# Mutating a minibinder against a YCII-related domain-containing protein

The starting design was an 89-residue helical minibinder that sat with its fourth and fifth helices against the target, a YCII-related domain-containing protein from Alphaproteobacteria.

Target sequence: MGVIPEGHTLFVVDIEYVVPFEQIEPVLEPHMAFVKQGYADGHFLCSGPKNPRTGGIVIAIGETLAAIEALMAEDPFVSAGVVKVQITEFAASNRHPVLV

Starting binder sequence: SPDVDRVMEIVYTGIHEAEIAEIVDRSIDDDEFNFALMDRFREAIDANDFDSDAALRASQALYRISQGGSPPAAEEARRLGMDALGFLQ

Predicted complex (target, then binder):
Amino acid sequence: MGVIPEGHTLFVVDIEYVVPFEQIEPVLEPHMAFVKQGYADGHFLCSGPKNPRTGGIVIAIGETLAAIEALMAEDPFVSAGVVKVQITEFAASNRHPVLV
Amino acid sequence: SPDVDRVMEIVYTGIHEAEIAEIVDRSIDDDEFNFALMDRFREAIDANDFDSDAALRASQALYRISQGGSPPAAEEARRLGMDALGFLQ
């Protein structure tokens, strides 16, 4: 069973923090639960901090942009209004063999 | 400092997590402790050495310093806290 299932593409989820640390920290624990569930459910390939550290990137796996938008709307960071998110779909037409 | 080392051990292992708050709160007025701990966090952040659980625990310590530390310690805690957030993505 491949990492990117048939009918699925990849999505760059670009996350930018829009409030100071003190407003974000109280939401961290529920956000972490969302992230862990996303990996467990096979929605996320990898993620981490941007350089410079204005936010993060998640590489998501999904069938449609609408499905990934619906998924990310469940992120406590999004519902709490502490980030803004832009999602770009792309086809992994050239990819490392370990992603098959 | 033994207390800095202890907090770092807990940050990485997650064992006895409640002790982080205890140590940080009793040391909240001690700029030498607060900046030594934050220097250790800065080193870990710059080296991309935190996993997400360690970053969460470090963020909890930083939040306490941001709320109760001296103005310069609180400012640094906020800056470091922002830099650590990406490990939680």

Every structure and binding effect described here was predicted by computation, not measured.

Binder helices 4 and 5 covered a hydrophobic patch formed by the target's Phe21, Ile24, Leu28 and Met32, while the binder's C-terminus reached the strands carrying target Tyr17 and Ser47. Around the edges, binder Arg78 and Asp53 formed salt bridges with target Glu22 and Lys36, respectively, and binder Ile45 and Asn48 hydrogen-bonded to target Arg53. Each mutant was built on, and compared with, the best design up to that point, which I'll call the working design.

## Helix 5 along the hydrophobic patch

R78F/L85I was predicted to be a strongly affinity-reducing change. Binder Arg78 had paired with target Glu22, and binder Leu85 had nestled among target Tyr17, Phe21, Ile24 and Leu28. The mutant could not be placed reliably on the target, so there were no new contacts to read. Phenylalanine cannot keep a salt bridge, and beta-branched isoleucine fits a helix differently from leucine, so either mutation could have been responsible.

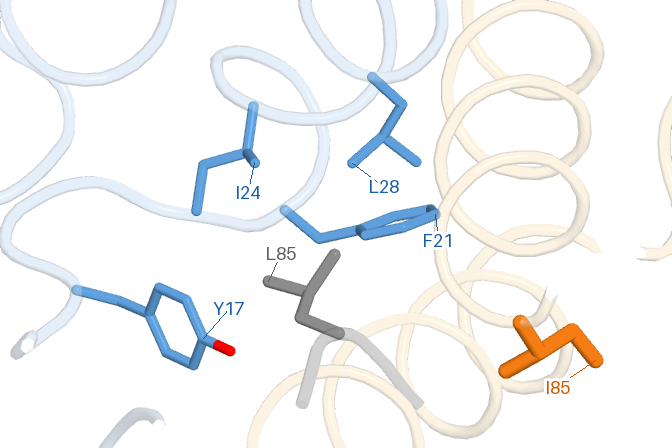
L85I overlaid on the earlier pose, with the old side chain in gray, the new one in orange, and target Tyr17, Phe21, Ile24 and Leu28 in blue. Throughout, dashed lines are the polar contacts of just the one model drawn; some don't hold up in repeat predictions, and the text doesn't count them.

Given A77Q, the mutant was expected to fall far short of the working design in binding. Binder Ala77 had only grazed target Phe21, yet with glutamine there, no trustworthy binding arrangement emerged. So slight a contact does not explain the loss, though the position may lack room for a longer, polar side chain.

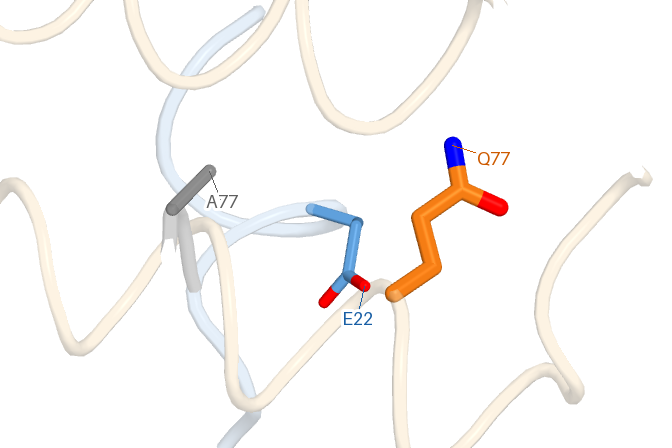
A77Q overlaid on the earlier pose, with target Glu22.

Checked in silico, A77E/F87W looked like a major downgrade. Binder Phe87 had rested against target Pro49 and Arg53, with Ala77 at the fringe of target Phe21, and again the complex was left uncertain. Glutamate could have shared glutamine's trouble at position 77, but its effect could not be separated from that of the bulkier tryptophan.

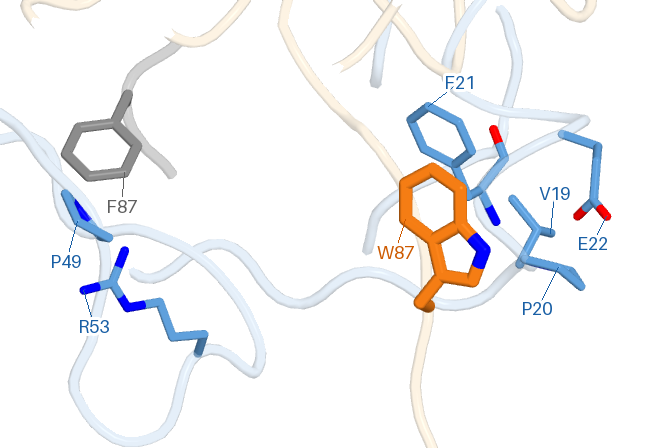
F87W overlaid on the earlier pose, with target Pro49, Arg53 and the stretch from Val19 to Glu22.

With L85M installed, the binder was predicted to be about equivalent, so leucine stayed. Methionine touched the same target residues, Tyr17, Phe21, Ile24 and Leu28, and the backbone hydrogen bond to Tyr17 survived. This pocket apparently accepted a flexible hydrophobic side chain of similar size.

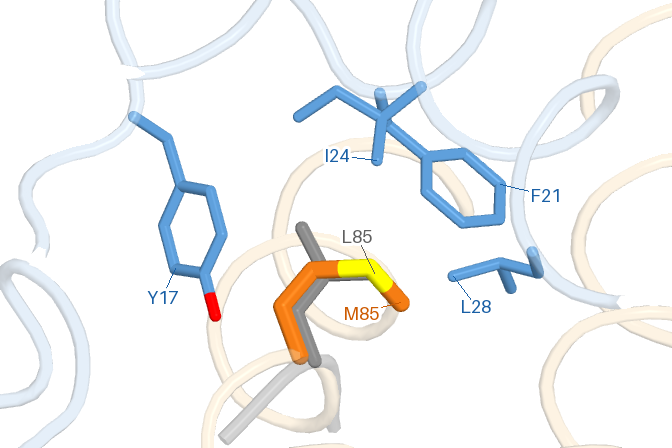
L85M among target Tyr17, Phe21, Ile24 and Leu28.

## The face of helix 4

Y63R left the binder weaker in the model. Binder Tyr63 had lain across target Phe21, Glu22 and Glu25. Arginine gained a salt bridge to Glu25 and contact with target Pro26, but no longer covered Phe21. Elsewhere, the hydrogen bonds to target Arg53 and the salt bridge to target Lys36 disappeared. The new charge pair seemingly did not pay for those losses.

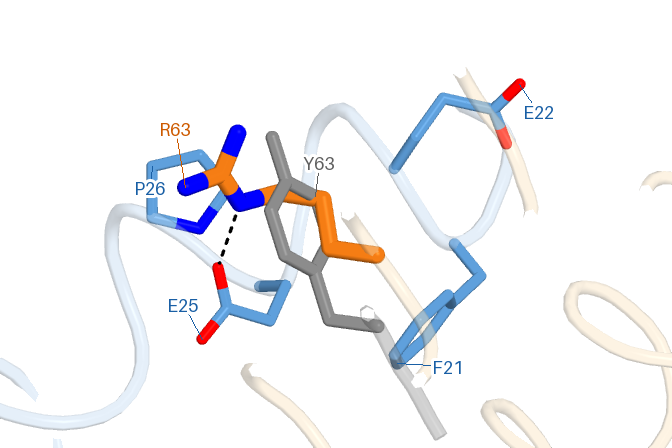
Y63R beside target Phe21, Glu22, Glu25 and Pro26.

As for S59V, predicted binding improved, and this mutant became the working design. Binder Ser59 had touched target Phe21, whereas valine reached both Phe21 and Leu28. Replacing a hydroxyl with a compact nonpolar group plausibly suited this greasy surface. The neighbors adjusted too: binder Arg78 picked up target Phe21, while binder Tyr63, Met82 and Leu85 lost contact with target Glu22, Pro20 and Phe21, respectively.

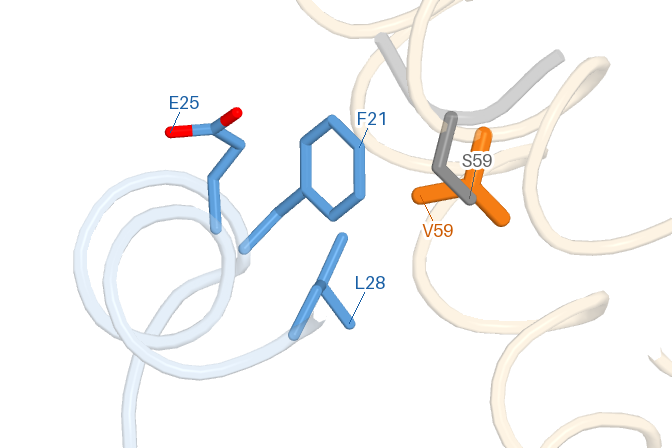
S59V with target Phe21, Glu25 and Leu28.

## Around Phe21, the target's loops and beyond

S66W/M82W was computed to reduce affinity sharply. Binder Ser66 had only brushed target Phe21, while binder Met82 had fitted against target Tyr17, Phe21 and Ile24. No dependable complex was found for the mutant. Two tryptophans may have overcrowded the area around Phe21, although neither was tested alone.

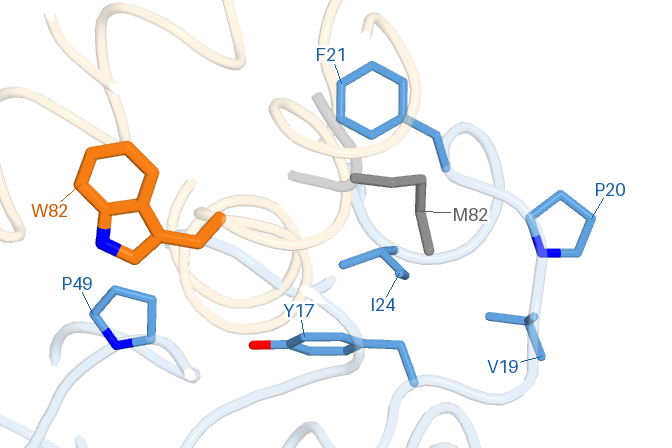
M82W overlaid on the earlier pose, with target residues including Tyr17, Phe21 and Ile24.

With F87M, the mutant was expected to roughly match the working design in binding, and it was not kept. Methionine leaned on target Pro49 as phenylalanine had. Binder Asp83 gained a backbone hydrogen bond to target Arg53, and binder Gln89 lost touch with target Ile15. An aromatic ring did not seem essential at position 87.

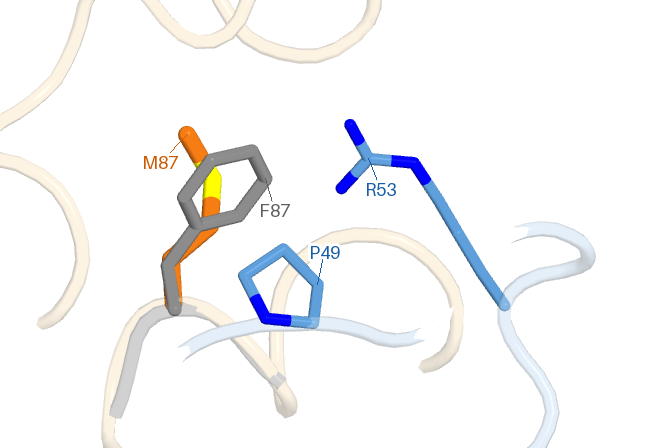
F87M next to target Pro49 and Arg53.

In silico, G86K looked like a downgrade. Binder Gly86 had made only glancing contact with target Tyr17 and the loops around Pro49 and Gly55. Lysine pressed against target Tyr17, Pro49, Arg53, Thr54 and Gly55 and hydrogen-bonded to the Arg53 backbone. Arg53 also gained salt bridges to binder Asp46 and Asp83, but lost its hydrogen bonds to binder Ile45 and Asn48. The added contacts probably came at the cost of disturbing a loop that already fitted well.

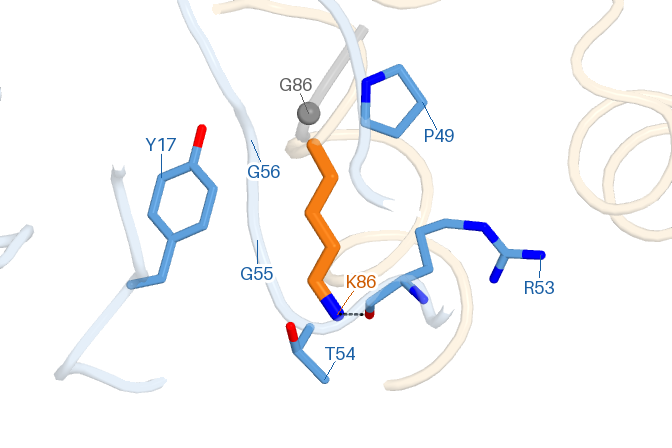
G86K with target Tyr17, Pro49 and the loop from Arg53 to Gly56.

Carrying H16D, the design was modelled as a roughly equivalent binder, and histidine stayed. Neither residue at this binder loop position made lasting contact with the target, which presumably explains why the added charge mattered so little.

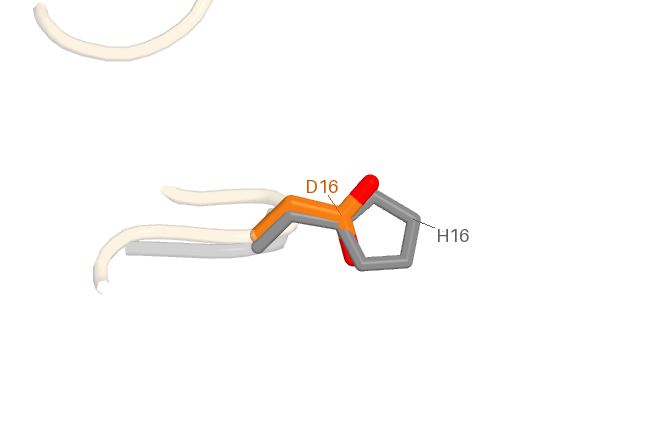
H16D, with no target residue close enough to be drawn.

G81I left the binder stronger by prediction, and it joined S59V in the working design. Binder Gly81, in helix 5, had scarcely reached target Phe21. Isoleucine settled against that ring, and binder Leu85 regained its contact there. Binder Arg78 meanwhile let go of target Phe21 and Glu22, salt bridge included. Better hydrophobic coverage may have outweighed that loss, and replacing glycine may also have steadied the helix.

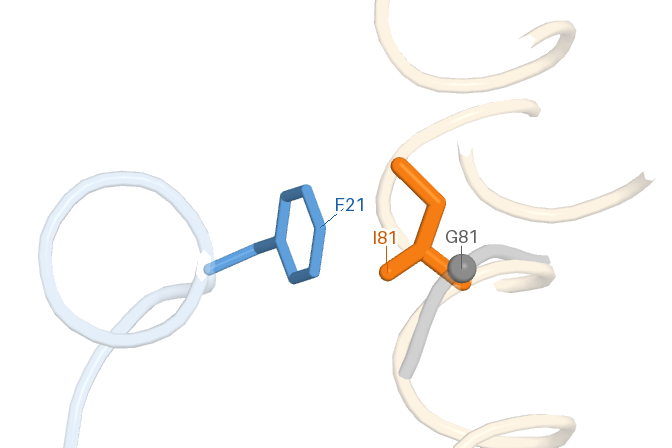
G81I beside target Phe21.

In the case of G86S, predicted binding suffered. Serine touched target Pro49, Arg53 and Gly55, while binder Leu85 gained contact with target Ile24 and binder Phe87 with target Arg53. Those gains do not account for the result. Since both a small and a long side chain lost to glycine, my inference is that position 86 benefited from glycine's minimal bulk or backbone freedom.

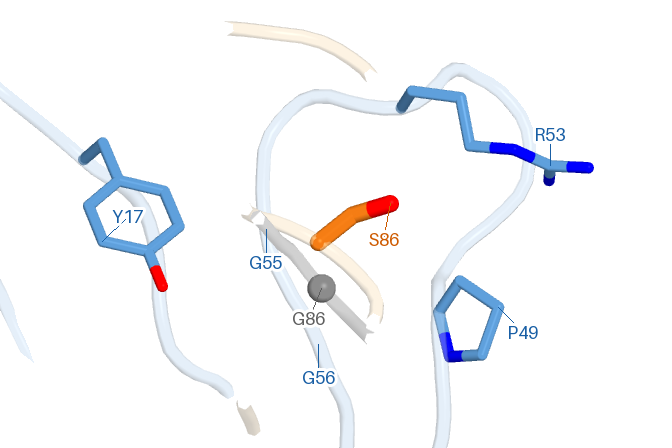
G86S with target Tyr17, Pro49, Arg53, Gly55 and Gly56.

## The C-terminal pocket and the adjoining patch

I81G/Q89Y was predicted to be an affinity-enhancing change, and it became the working design. Binder Gln89 had touched target Ile15 and Gly56 and hydrogen-bonded to target Tyr17. Tyrosine lodged among target Ile15, Tyr17, His31, Val58, Asp75 and Phe77, kept the backbone hydrogen bond to target Ser47, and formed a hydrogen bond to Asp75. A ring tipped with a hydroxyl seems well suited to a largely hydrophobic pocket containing an aspartate.

Restoring Gly81 gave up most of that position's contact with target Phe21, but binder Leu62 and Ser66 now met the ring, and binder Val59 regained target Leu28. The reversion also meant that this mutant differed from the earlier S59V design only by Q89Y, so tyrosine deserves the credit for the gain over that design. Whether removing isoleucine helped is unknown, because Ile81 was never paired with Tyr89.

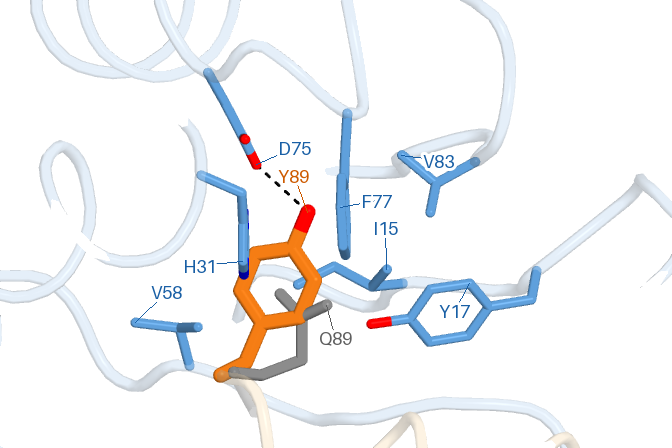
Q89Y among target Ile15, Tyr17, His31, Val58, Asp75, Phe77 and Val83.

Given L62W, the mutant was expected to bind far less well than the working design. Binder Leu62, in helix 4, had sat against target Phe21, and the tryptophan version found no convincing placement. The large indole probably did not fit where the binder's helices closed around that ring.

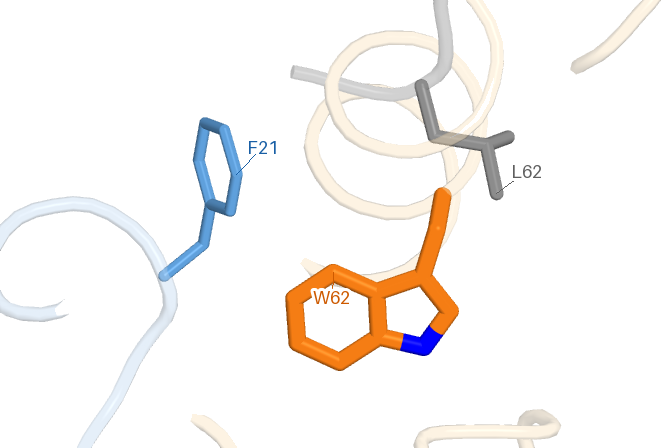
L62W overlaid on the earlier pose, with target Phe21.

On a computational check, L88F looked like a severe downgrade. Binder Leu88 had contacted target Met32 and Phe77. Phenylalanine kept Met32 and the backbone hydrogen bond to target His31, but traded Phe77 for target Leu28. Binder Leu56 and Met82 gained some packing, yet the hydrogen bonds from binder Ile45 and Asn48 to target Arg53, and from binder Gln60 to target Glu29, were lost. Such scattered changes suggest that the ring shifted the whole binder on the target.

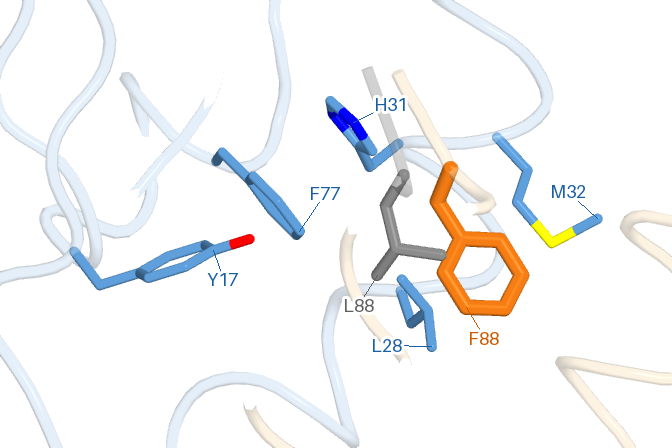
L88F with target Tyr17, Leu28, His31, Met32 and Phe77.

G81M left the binder with weaker predicted binding, so glycine stayed. Methionine reached target Phe21, but binder Leu62 and Ser66 lost that ring and binder Val59 lost target Leu28, the same contacts that had appeared with I81G/Q89Y. A side chain here may compete with helix 4 for the patch. Isoleucine had helped alongside Gln89, so the difference could reflect side-chain shape, the presence of Tyr89, or both.

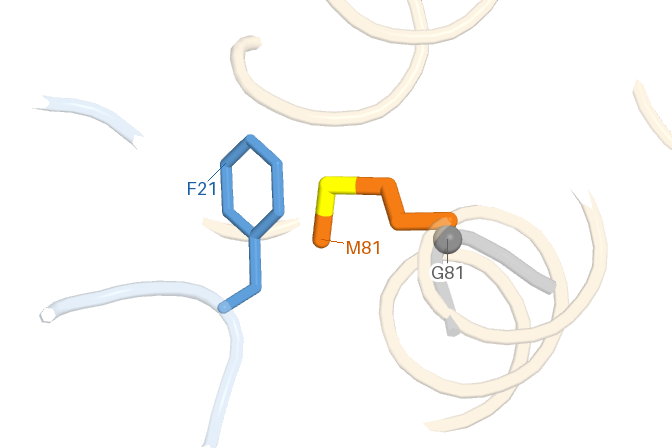
G81M beside target Phe21.

## The interface as a whole

The best design overall was S59V/Q89Y, which was predicted to bind far better than the starting design and had a confidently modelled interface.

Final binder sequence: SPDVDRVMEIVYTGIHEAEIAEIVDRSIDDDEFNFALMDRFREAIDANDFDSDAALRAVQALYRISQGGSPPAAEEARRLGMDALGFLY

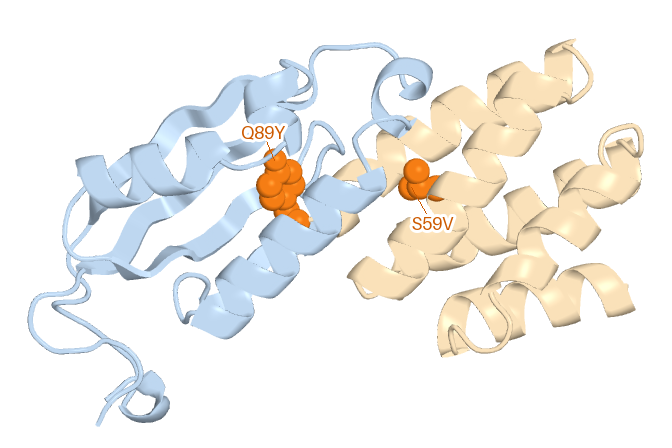
The final complex, with the target in pale blue, the binder in pale orange, and the S59V and Q89Y side chains as orange spheres.

The predictions favored a binder that covers the target's Phe21, Ile24, Leu28 and Met32 patch with closely fitting, mostly nonpolar side chains. On the binder, that meant valine at 59, leucines at 56, 62 and 88, tyrosine at 63, methionine at 82, and leucine or methionine at 85. They also favored a terminal Tyr89 filling the pocket by target Ile15, Val58 and Phe77 and hydrogen-bonding to Asp75. Either phenylalanine or methionine served at binder position 87, and the best design kept polar links to target Glu22, Glu29, Lys36 and Arg53 around the rim.

The predictions argued against large aromatics at binder positions 62 and 88, arginine at 63, a long polar residue at 77, and replacing Gly86. Any side chain at 81 would need checking in its own sequence background. Extra contacts alone were a poor guide, since several mutants gained them and were still predicted to bind more weakly.